Side-chain substitutions in an antibody against a human RRM domain

A glutamate projects from a helix of the target, placing a negative charge right beside a patch of leucines. The target is the RRM domain of human methenyltetrahydrofolate synthase domain-containing protein, and the binder is an antibody Fv. All structures and binding effects here are model predictions, so experiments might show something different.

Target sequence: ADVYVGNLPGDARVSDLKRALRELGSVPLRLTWQGPRRRAFLHYPDSAAAQQAVSCLQGLRLGTDTLRVALARQ

Starting antibody: VH: QVQLVQSGAEVKKPGSSVKVSCKASGYTFTSYFMNWVRQAPGQGLEYLGIILPKYDLTNYNEKFKGRVTITADKSTSTAYMELSSLRSEDTAVYYCARFPLPRGKNFGEEVVWGQGTMVTVSS VL: DVVMTQSPLSLPVTLGQPASISCRSSQSLLNSNGKTFLYWFQQRPGQSPRRLIYQVSNRDSGVPDRFSGSGSGTDFTLKISRVEAEDVGVYYCMQVFTLRYTFGQGTKLEIK

A model of the two together, with the target as the first chain:
Amino acid sequence: ADVYVGNLPGDARVSDLKRALRELGSVPLRLTWQGPRRRAFLHYPDSAAAQQAVSCLQGLRLGTDTLRVALARQ
Amino acid sequence: QVQLVQSGAEVKKPGSSVKVSCKASGYTFTSYFMNWVRQAPGQGLEYLGIILPKYDLTNYNEKFKGRVTITADKSTSTAYMELSSLRSEDTAVYYCARFPLPRGKNFGEEVVWGQGTMVTVSS
Amino acid sequence: DVVMTQSPLSLPVTLGQPASISCRSSQSLLNSNGKTFLYWFQQRPGQSPRRLIYQVSNRDSGVPDRFSGSGSGTDFTLKISRVEAEDVGVYYCMQVFTLRYTFGQGTKLEIK
Repeated sequence: ADVYVGNLPGDARVSDLKRALRELGSVPLRLTWQGPRRRAFLHYPDSAAAQQAVSCLQGLRLGTDTLRVALARQ
Repeated sequence: QVQLVQSGAEVKKPGSSVKVSCKASGYTFTSYFMNWVRQAPGQGLEYLGIILPKYDLTNYNEKFKGRVTITADKSTSTAYMELSSLRSEDTAVYYCARFPLPRGKNFGEEVVWGQGTMVTVSS
Repeated sequence: DVVMTQSPLSLPVTLGQPASISCRSSQSLLNSNGKTFLYWFQQRPGQSPRRLIYQVSNRDSGVPDRFSGSGSGTDFTLKISRVEAEDVGVYYCMQVFTLRYTFGQGTKLEIK
């Protein structure tokens, strides 16, 4: 199950997001980075893990931008 | 020994802003959440937001939508909470609190509170 | 946001008797790793809050063993086996499951 993360800062690095996810305890199986589109997809083993990650990350800010975090459509 | 020392009491007019500081010592400032919580007179505790200074990562209570800003100065181990467009109902004691990361390795470490900063909003 | 609801809001107790405080969350606080992210705080009159319990049932250092926590999922309980005069204050449950932490309304414990 996938989690969408949008509105990433233009200068965001994938390594920063990965480290933050590790510290927050929300490490996905895979992370698909689409920096030019200011978004990423976090891939979790099931729907429950994905829903918990959305709950954990909701409203998160990196710098001045509030990230959009939601379950991705199937 | 972990200590959080907050700036002194403030009296503010409606519509203005307040910035409360929280100087941390005795621990690795960048590795813990710094939380801000307030308590209006005779009322319960209300979460304002958090910062994890290592990543300059923040999250805020939706109720305060755009009025609260939490920052940290890693060089001085000081966190700040700024509340703008003040109203009389913002009169409260404002606390900083060092929290462990609930899902991190420090999850069992104590929560330490600052002494509180009274902010009074009156005409 | 996760809503935390405590009952009762006022709890007069005879000294030496047990006390029990309930807390319910609007969603499960159980993480996929088996941990449940629920804290209990005590605030004595005129003092900053103090955490008593983390992850439902773990007492912080220095917290007397007359305090215990239990529960699962959405329903949680803080118990005091024998209330002492120093236990007067307001007790809060708090969820730390999401980054938008929320407190219950508080339960004022007083000696009758």

Numbering runs sequentially along each chain, and antibody residues are marked heavy or light. At the start, that glutamate, target E23, forms a salt bridge with heavy K54. Nearby, target L24 and L60 meet hydrophobic antibody side chains, while the light chain reaches a second helix at target Q52, S55 and C56. Each mutant is compared with its parent, the best design so far.

With heavy L52D in place, the target is predicted to be engaged far more weakly than by the parent. This CDR-H2 leucine only grazes target E23, yet with aspartate the antibody has no reliable binding pose. A likely cause is repulsion between neighboring carboxylates. The leucine stays.

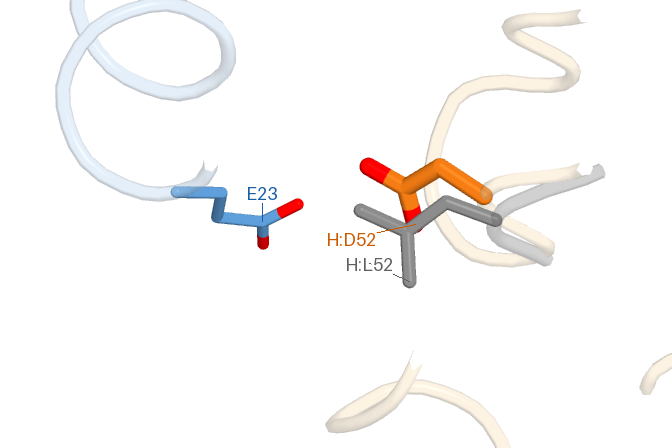
Heavy L52D beside target E23, with the old side chain in gray, the new one in orange and the target in blue. Each close-up shows one of several predicted models, with close polar atoms joined by dashes; the description keeps to bonds found in a majority of the models.

The light R100L mutant performs like the parent in the model. The CDR-L3 arginine brushes target Q58 and G59, whereas leucine makes no lasting contact, although neighboring light L99 now reaches target L60. The positive charge seems to contribute little, and the parent is kept.

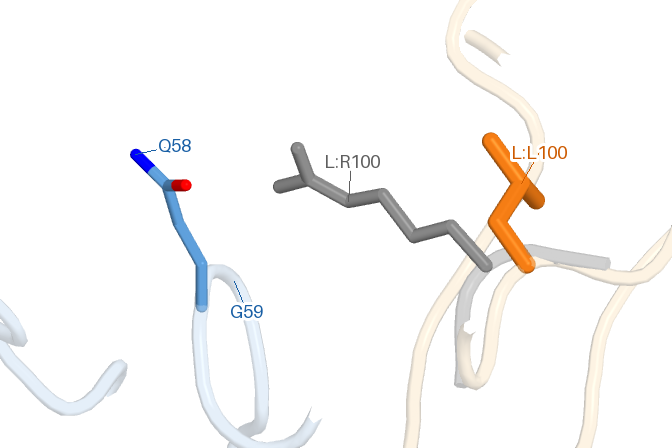
Light R100L with target Q58 and G59.

Per the model, heavy G104Y probably boosts affinity by a large margin. Glycine at this CDR-H3 position hardly reaches target E23, while tyrosine lies against both R22 and E23. Elsewhere, heavy Y55 gains a hydrogen bond to target E23, and heavy L57 meets target L62. Long charged side chains have nonpolar stems, and covering them with a ring plausibly explains the gain. This mutant becomes the parent.

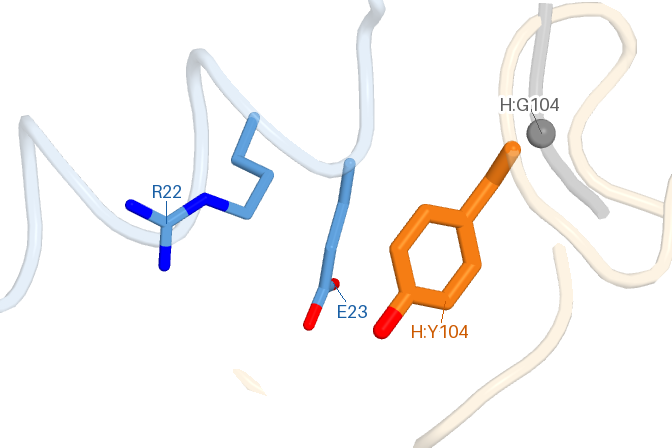
Heavy G104Y with target R22 and E23.

With heavy Y104H, predicted binding falls far below that of the parent. Histidine still rests on target E23 but loses R22. Its smaller, more polar ring may cover the helix less well, so aromatic character alone appears insufficient. Tyrosine is retained.

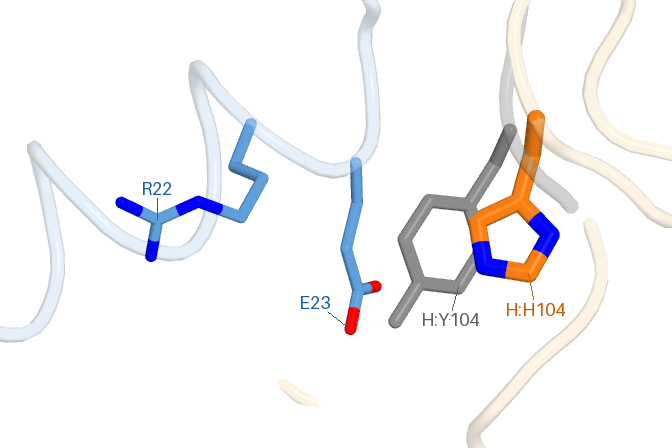
Heavy Y104H with target R22 and E23.

The heavy L101H mutant is computed to underperform the parent by a wide margin. Leucine in this part of CDR-H3 sits against target E23, and with histidine the model cannot place the antibody with confidence. The spot may need an aliphatic shape that a flat, polar ring cannot supply. The substitution is dropped.

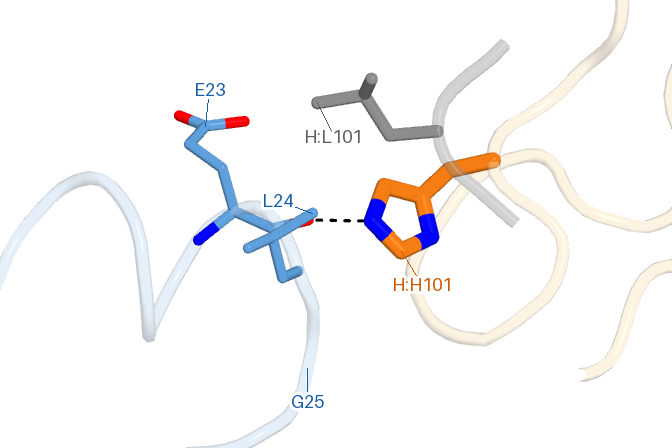
Heavy L101H with target E23, L24 and G25.

According to the model, heavy N59Q probably leaves affinity about where it is. At this CDR-H2 position, either amide hydrogen-bonds to the backbone of target Q58 and leans on L60. The extra methylene appears to be accommodated in this parent, but it brings no advantage, so asparagine stays.

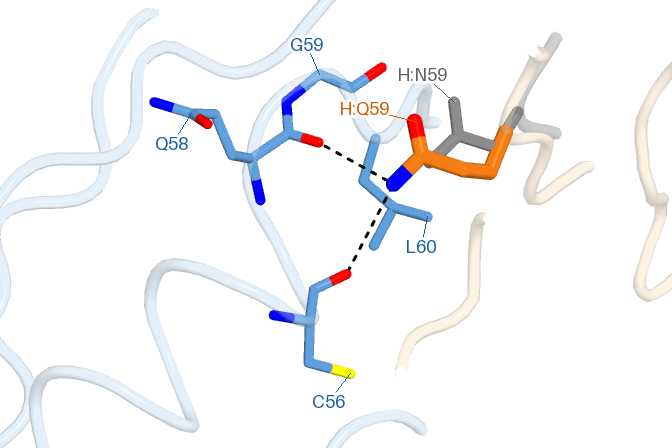
Heavy N59Q with target C56, Q58, G59 and L60.

With heavy L57D in place, the antibody is expected to engage the target far less well. The CDR-H2 leucine nestles against target L60 and L62, and the mutant finds no dependable pose. Burying a carboxylate among leucines would strip away its water without offering a polar partner, which probably accounts for the loss. The parent stands.

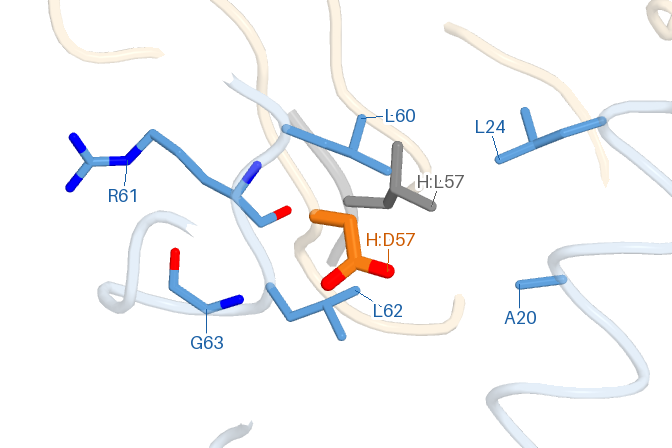
Heavy L57D, laid onto the parent's pose, with target A20, L24, L60, R61, L62 and G63.

Light S32T gives a binder predicted to match the parent. Both CDR-L1 residues hydrogen-bond to target Q52 through backbone and side chain. Threonine preserves the hydroxyl and also touches target A48, but that added contact seems to be worth little. Serine is kept.

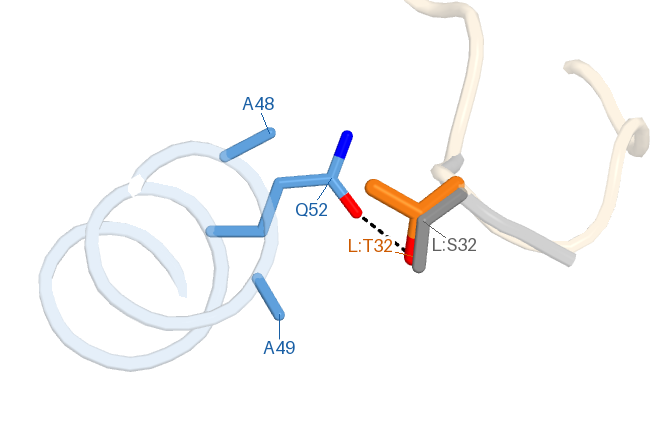
Light S32T with target A48, A49 and Q52.

Per the model, heavy R103L probably lowers affinity sharply. The CDR-H3 arginine lies across target L24 and G25, and leucine leaves the binding pose uncertain. Arginine makes no salt bridge to the target here, so its reach or its influence on loop shape may be what counts. A hydrophobic neighbor does not always call for a more hydrophobic residue, and arginine remains.

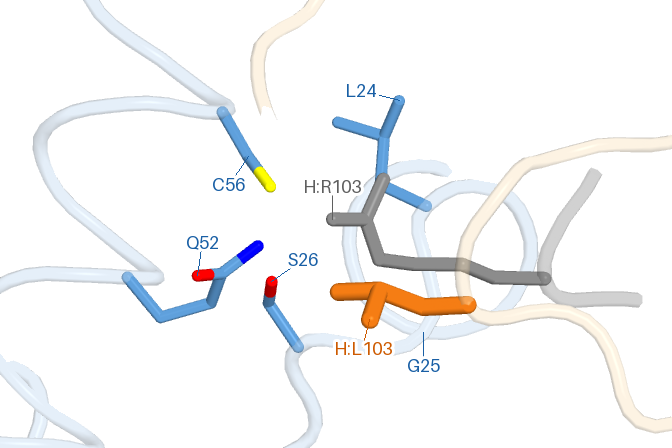
Heavy R103L with target L24, G25, S26, Q52 and C56.

With heavy Y55S, modelled engagement is far poorer than the parent's. The CDR-H2 tyrosine spans target D16, R19, A20 and E23 and hydrogen-bonds to E23, whereas serine only skims the surface. Heavy K54 also comes against target R19, bringing like charges together. Lost coverage of the helix is the likeliest cause, perhaps compounded by that repulsion. Tyrosine stays.

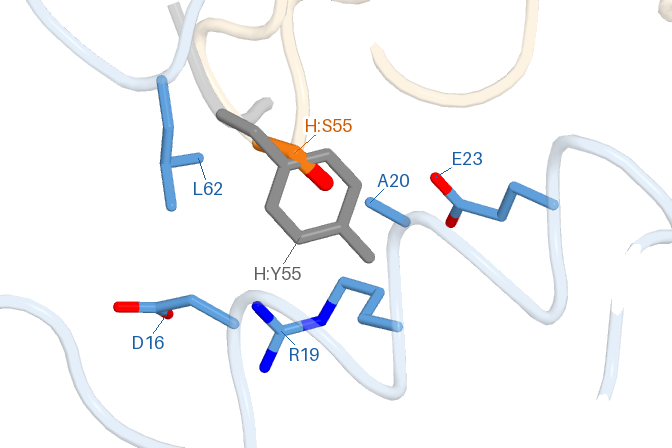
Heavy Y55S with target D16, R19, A20, E23 and L62.

The light N31D mutant outperforms the parent in the prediction. Asparagine and aspartate both make only glancing contact with target Q52 from CDR-L1, and light S32 actually loses its side-chain hydrogen bond to that residue. The substitution adds a negative charge with little change in shape, but the contacts do not explain the gain. This mutant is the new parent.

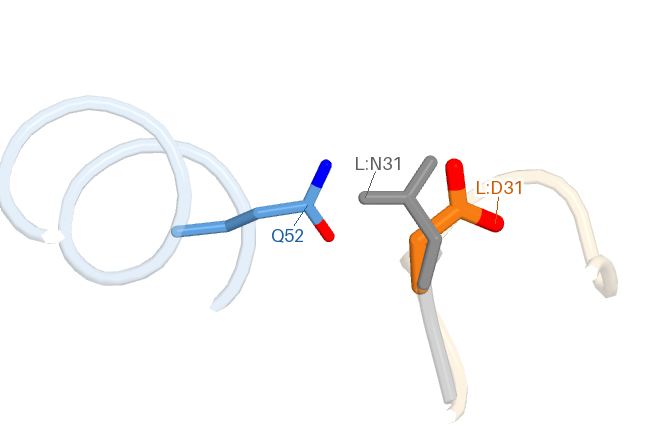
Light N31D with target Q52.

The model indicates that heavy Y104G probably lowers affinity greatly. Returning to glycine removes the ring from target E23, and heavy Y55 loses its hydrogen bond to the same glutamate. Light D31 and S32 gain contacts with target Q52, which evidently do not compensate. Tyrosine is kept, and since it does not rest on target R22 in this parent, its value seems tied more closely to E23.

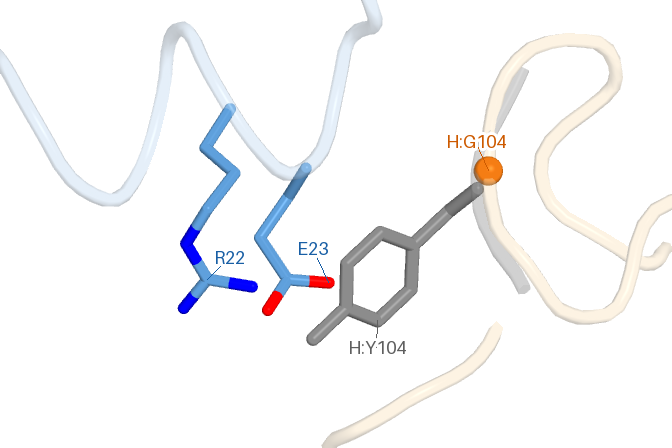
Heavy Y104G with target R22 and E23.

With light F97Y in place, the target is predicted to be engaged about as well as by the parent. The CDR-L3 phenylalanine presses on target Q52, while tyrosine sits loosely by Q52, S55 and C56. Light D31 and S32 gain contacts with target Q52, possibly offsetting the looser ring. The added hydroxyl offers no net benefit and is not carried forward.

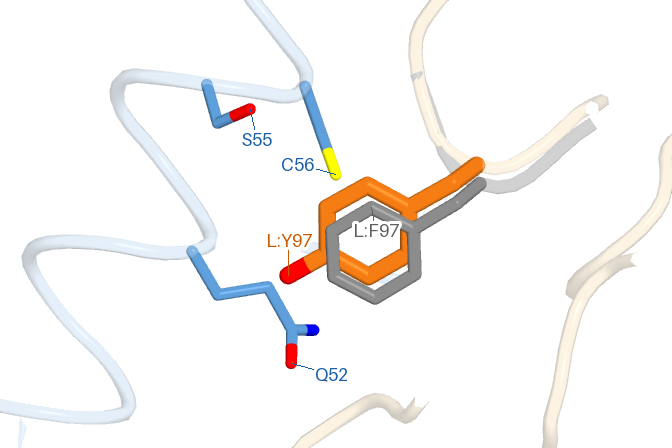
Light F97Y with target Q52, S55 and C56.

The heavy N59L mutant is computed to perform on a par with the parent. Leucine gives up the hydrogen bond to the backbone of target Q58 and instead lies against G59 and L60. Nonpolar contact apparently stands in for the polar one, suggesting that this bond is replaceable. The parent is unchanged.

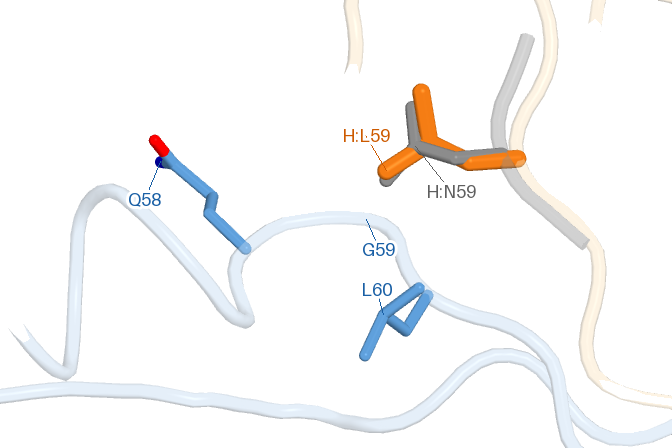
Heavy N59L with target Q58, G59 and L60.

Per the model, light L99T probably raises affinity. In this parent, the CDR-L3 leucine has only marginal contact with target L24, C56 and L60, whereas threonine hydrogen-bonds to the backbone of C56. Heavy N59 also settles against target L60, and light D31 and S32 gain contacts with target Q52. A short polar side chain with a partner may seat the antibody better than a loosely fitting hydrophobic one. This mutant becomes the parent.

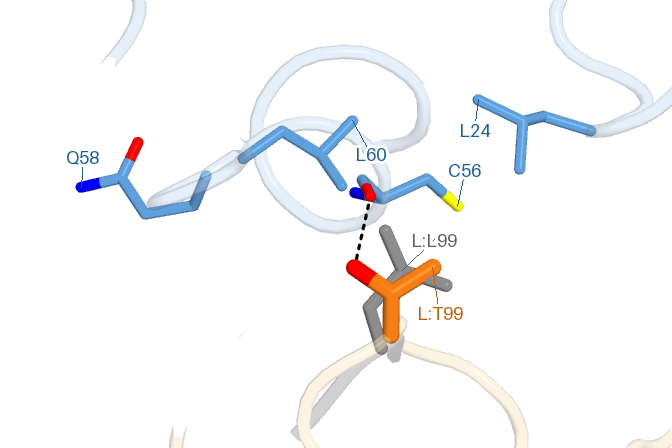
Light L99T with target L24, C56, Q58 and L60.

With heavy N59Q on this parent, predicted binding is weaker. Glutamine keeps the hydrogen bond to the backbone of target Q58 and the contacts with G59 and L60, while light S32 reaches target A49 and light T99 reaches target L60. These contacts do not account for the decline. The same substitution is neutral in an earlier parent, so its effect may depend on the surrounding sequence. Asparagine stays.

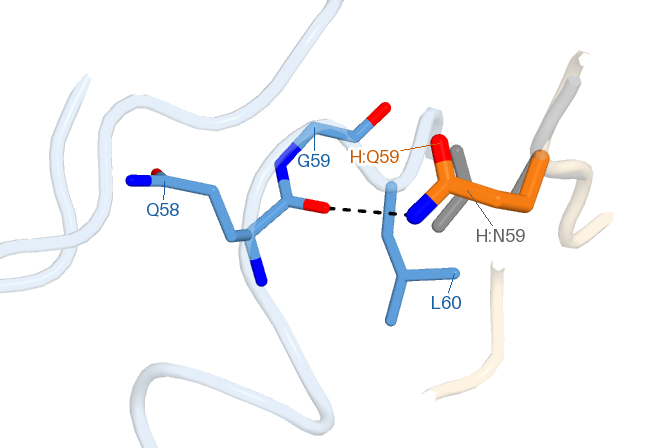
Heavy N59Q with target Q58, G59 and L60.

Heavy Y104G, now in the parent carrying light T99, is predicted to underperform by a large margin. Close contact with target E23 again disappears, this time without the loss of the heavy Y55 hydrogen bond. That points to the ring's own packing as the main contribution, and tyrosine is retained.

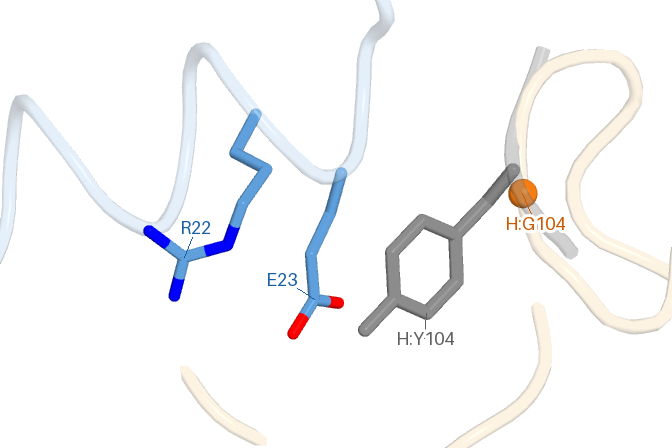
Heavy Y104G with target R22 and E23.

According to the model, heavy Y55V probably reduces affinity. Valine holds on to target R19 and A20 but loses both packing and hydrogen bonding with E23. Heavy L52 and K54 pick up contacts with target E23 and R19, respectively, while heavy D56 and L57 lose their packing against target G63 and L62. Valine seems to preserve more of tyrosine's coverage than serine does, although the two are tested in different parents. The substitution is not kept.

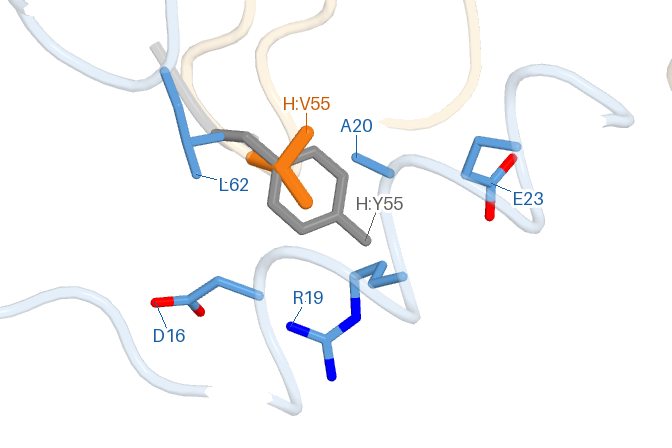
Heavy Y55V with target D16, R19, A20, E23 and L62.

The best design overall is heavy G104Y + light N31D + light L99T. It is predicted to bind far better than the starting antibody, and its interface is modelled with confidence.

Final antibody: VH: QVQLVQSGAEVKKPGSSVKVSCKASGYTFTSYFMNWVRQAPGQGLEYLGIILPKYDLTNYNEKFKGRVTITADKSTSTAYMELSSLRSEDTAVYYCARFPLPRYKNFGEEVVWGQGTMVTVSS VL: DVVMTQSPLSLPVTLGQPASISCRSSQSLLDSNGKTFLYWFQQRPGQSPRRLIYQVSNRDSGVPDRFSGSGSGTDFTLKISRVEAEDVGVYYCMQVFTTRYTFGQGTKLEIK

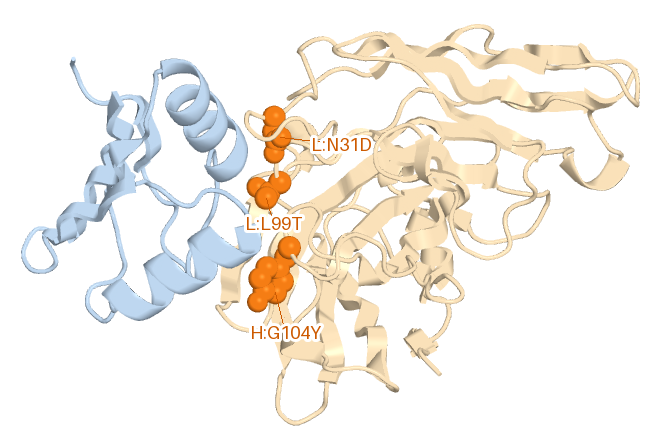
The whole final complex, with the target in pale blue, the antibody in pale orange and the side chains that differ from the start as orange spheres.

The predictions favor a binder that surrounds target E23, with tyrosines at heavy 55 and 104 alongside the salt bridge from heavy K54. Every smaller replacement tried for either tyrosine weakens computed binding. They also favor leucine at heavy 57 against target L60 and L62, the long arginine at heavy 103 over target L24 and G25, and leucines at heavy 52 and 101 despite their modest contacts. Backbone hydrogen bonds from heavy D56 and T58 to target G63 and R61 line the adjoining loop.

On the light chain, the model prefers threonine at 99, where a small hydroxyl side chain can bond to the backbone of target C56, and aspartate at 31 near target Q52, for reasons that remain unclear. Light 32, 97 and 100 tolerate the substitutions tried. Heavy 59 accepts leucine, while glutamine there is neutral or harmful depending on the parent. The changes to avoid, by these predictions, are aspartate beside target E23 or against the target's leucines, histidine at heavy 101 or 104, and shortening the large side chains that cover the helix bearing E23.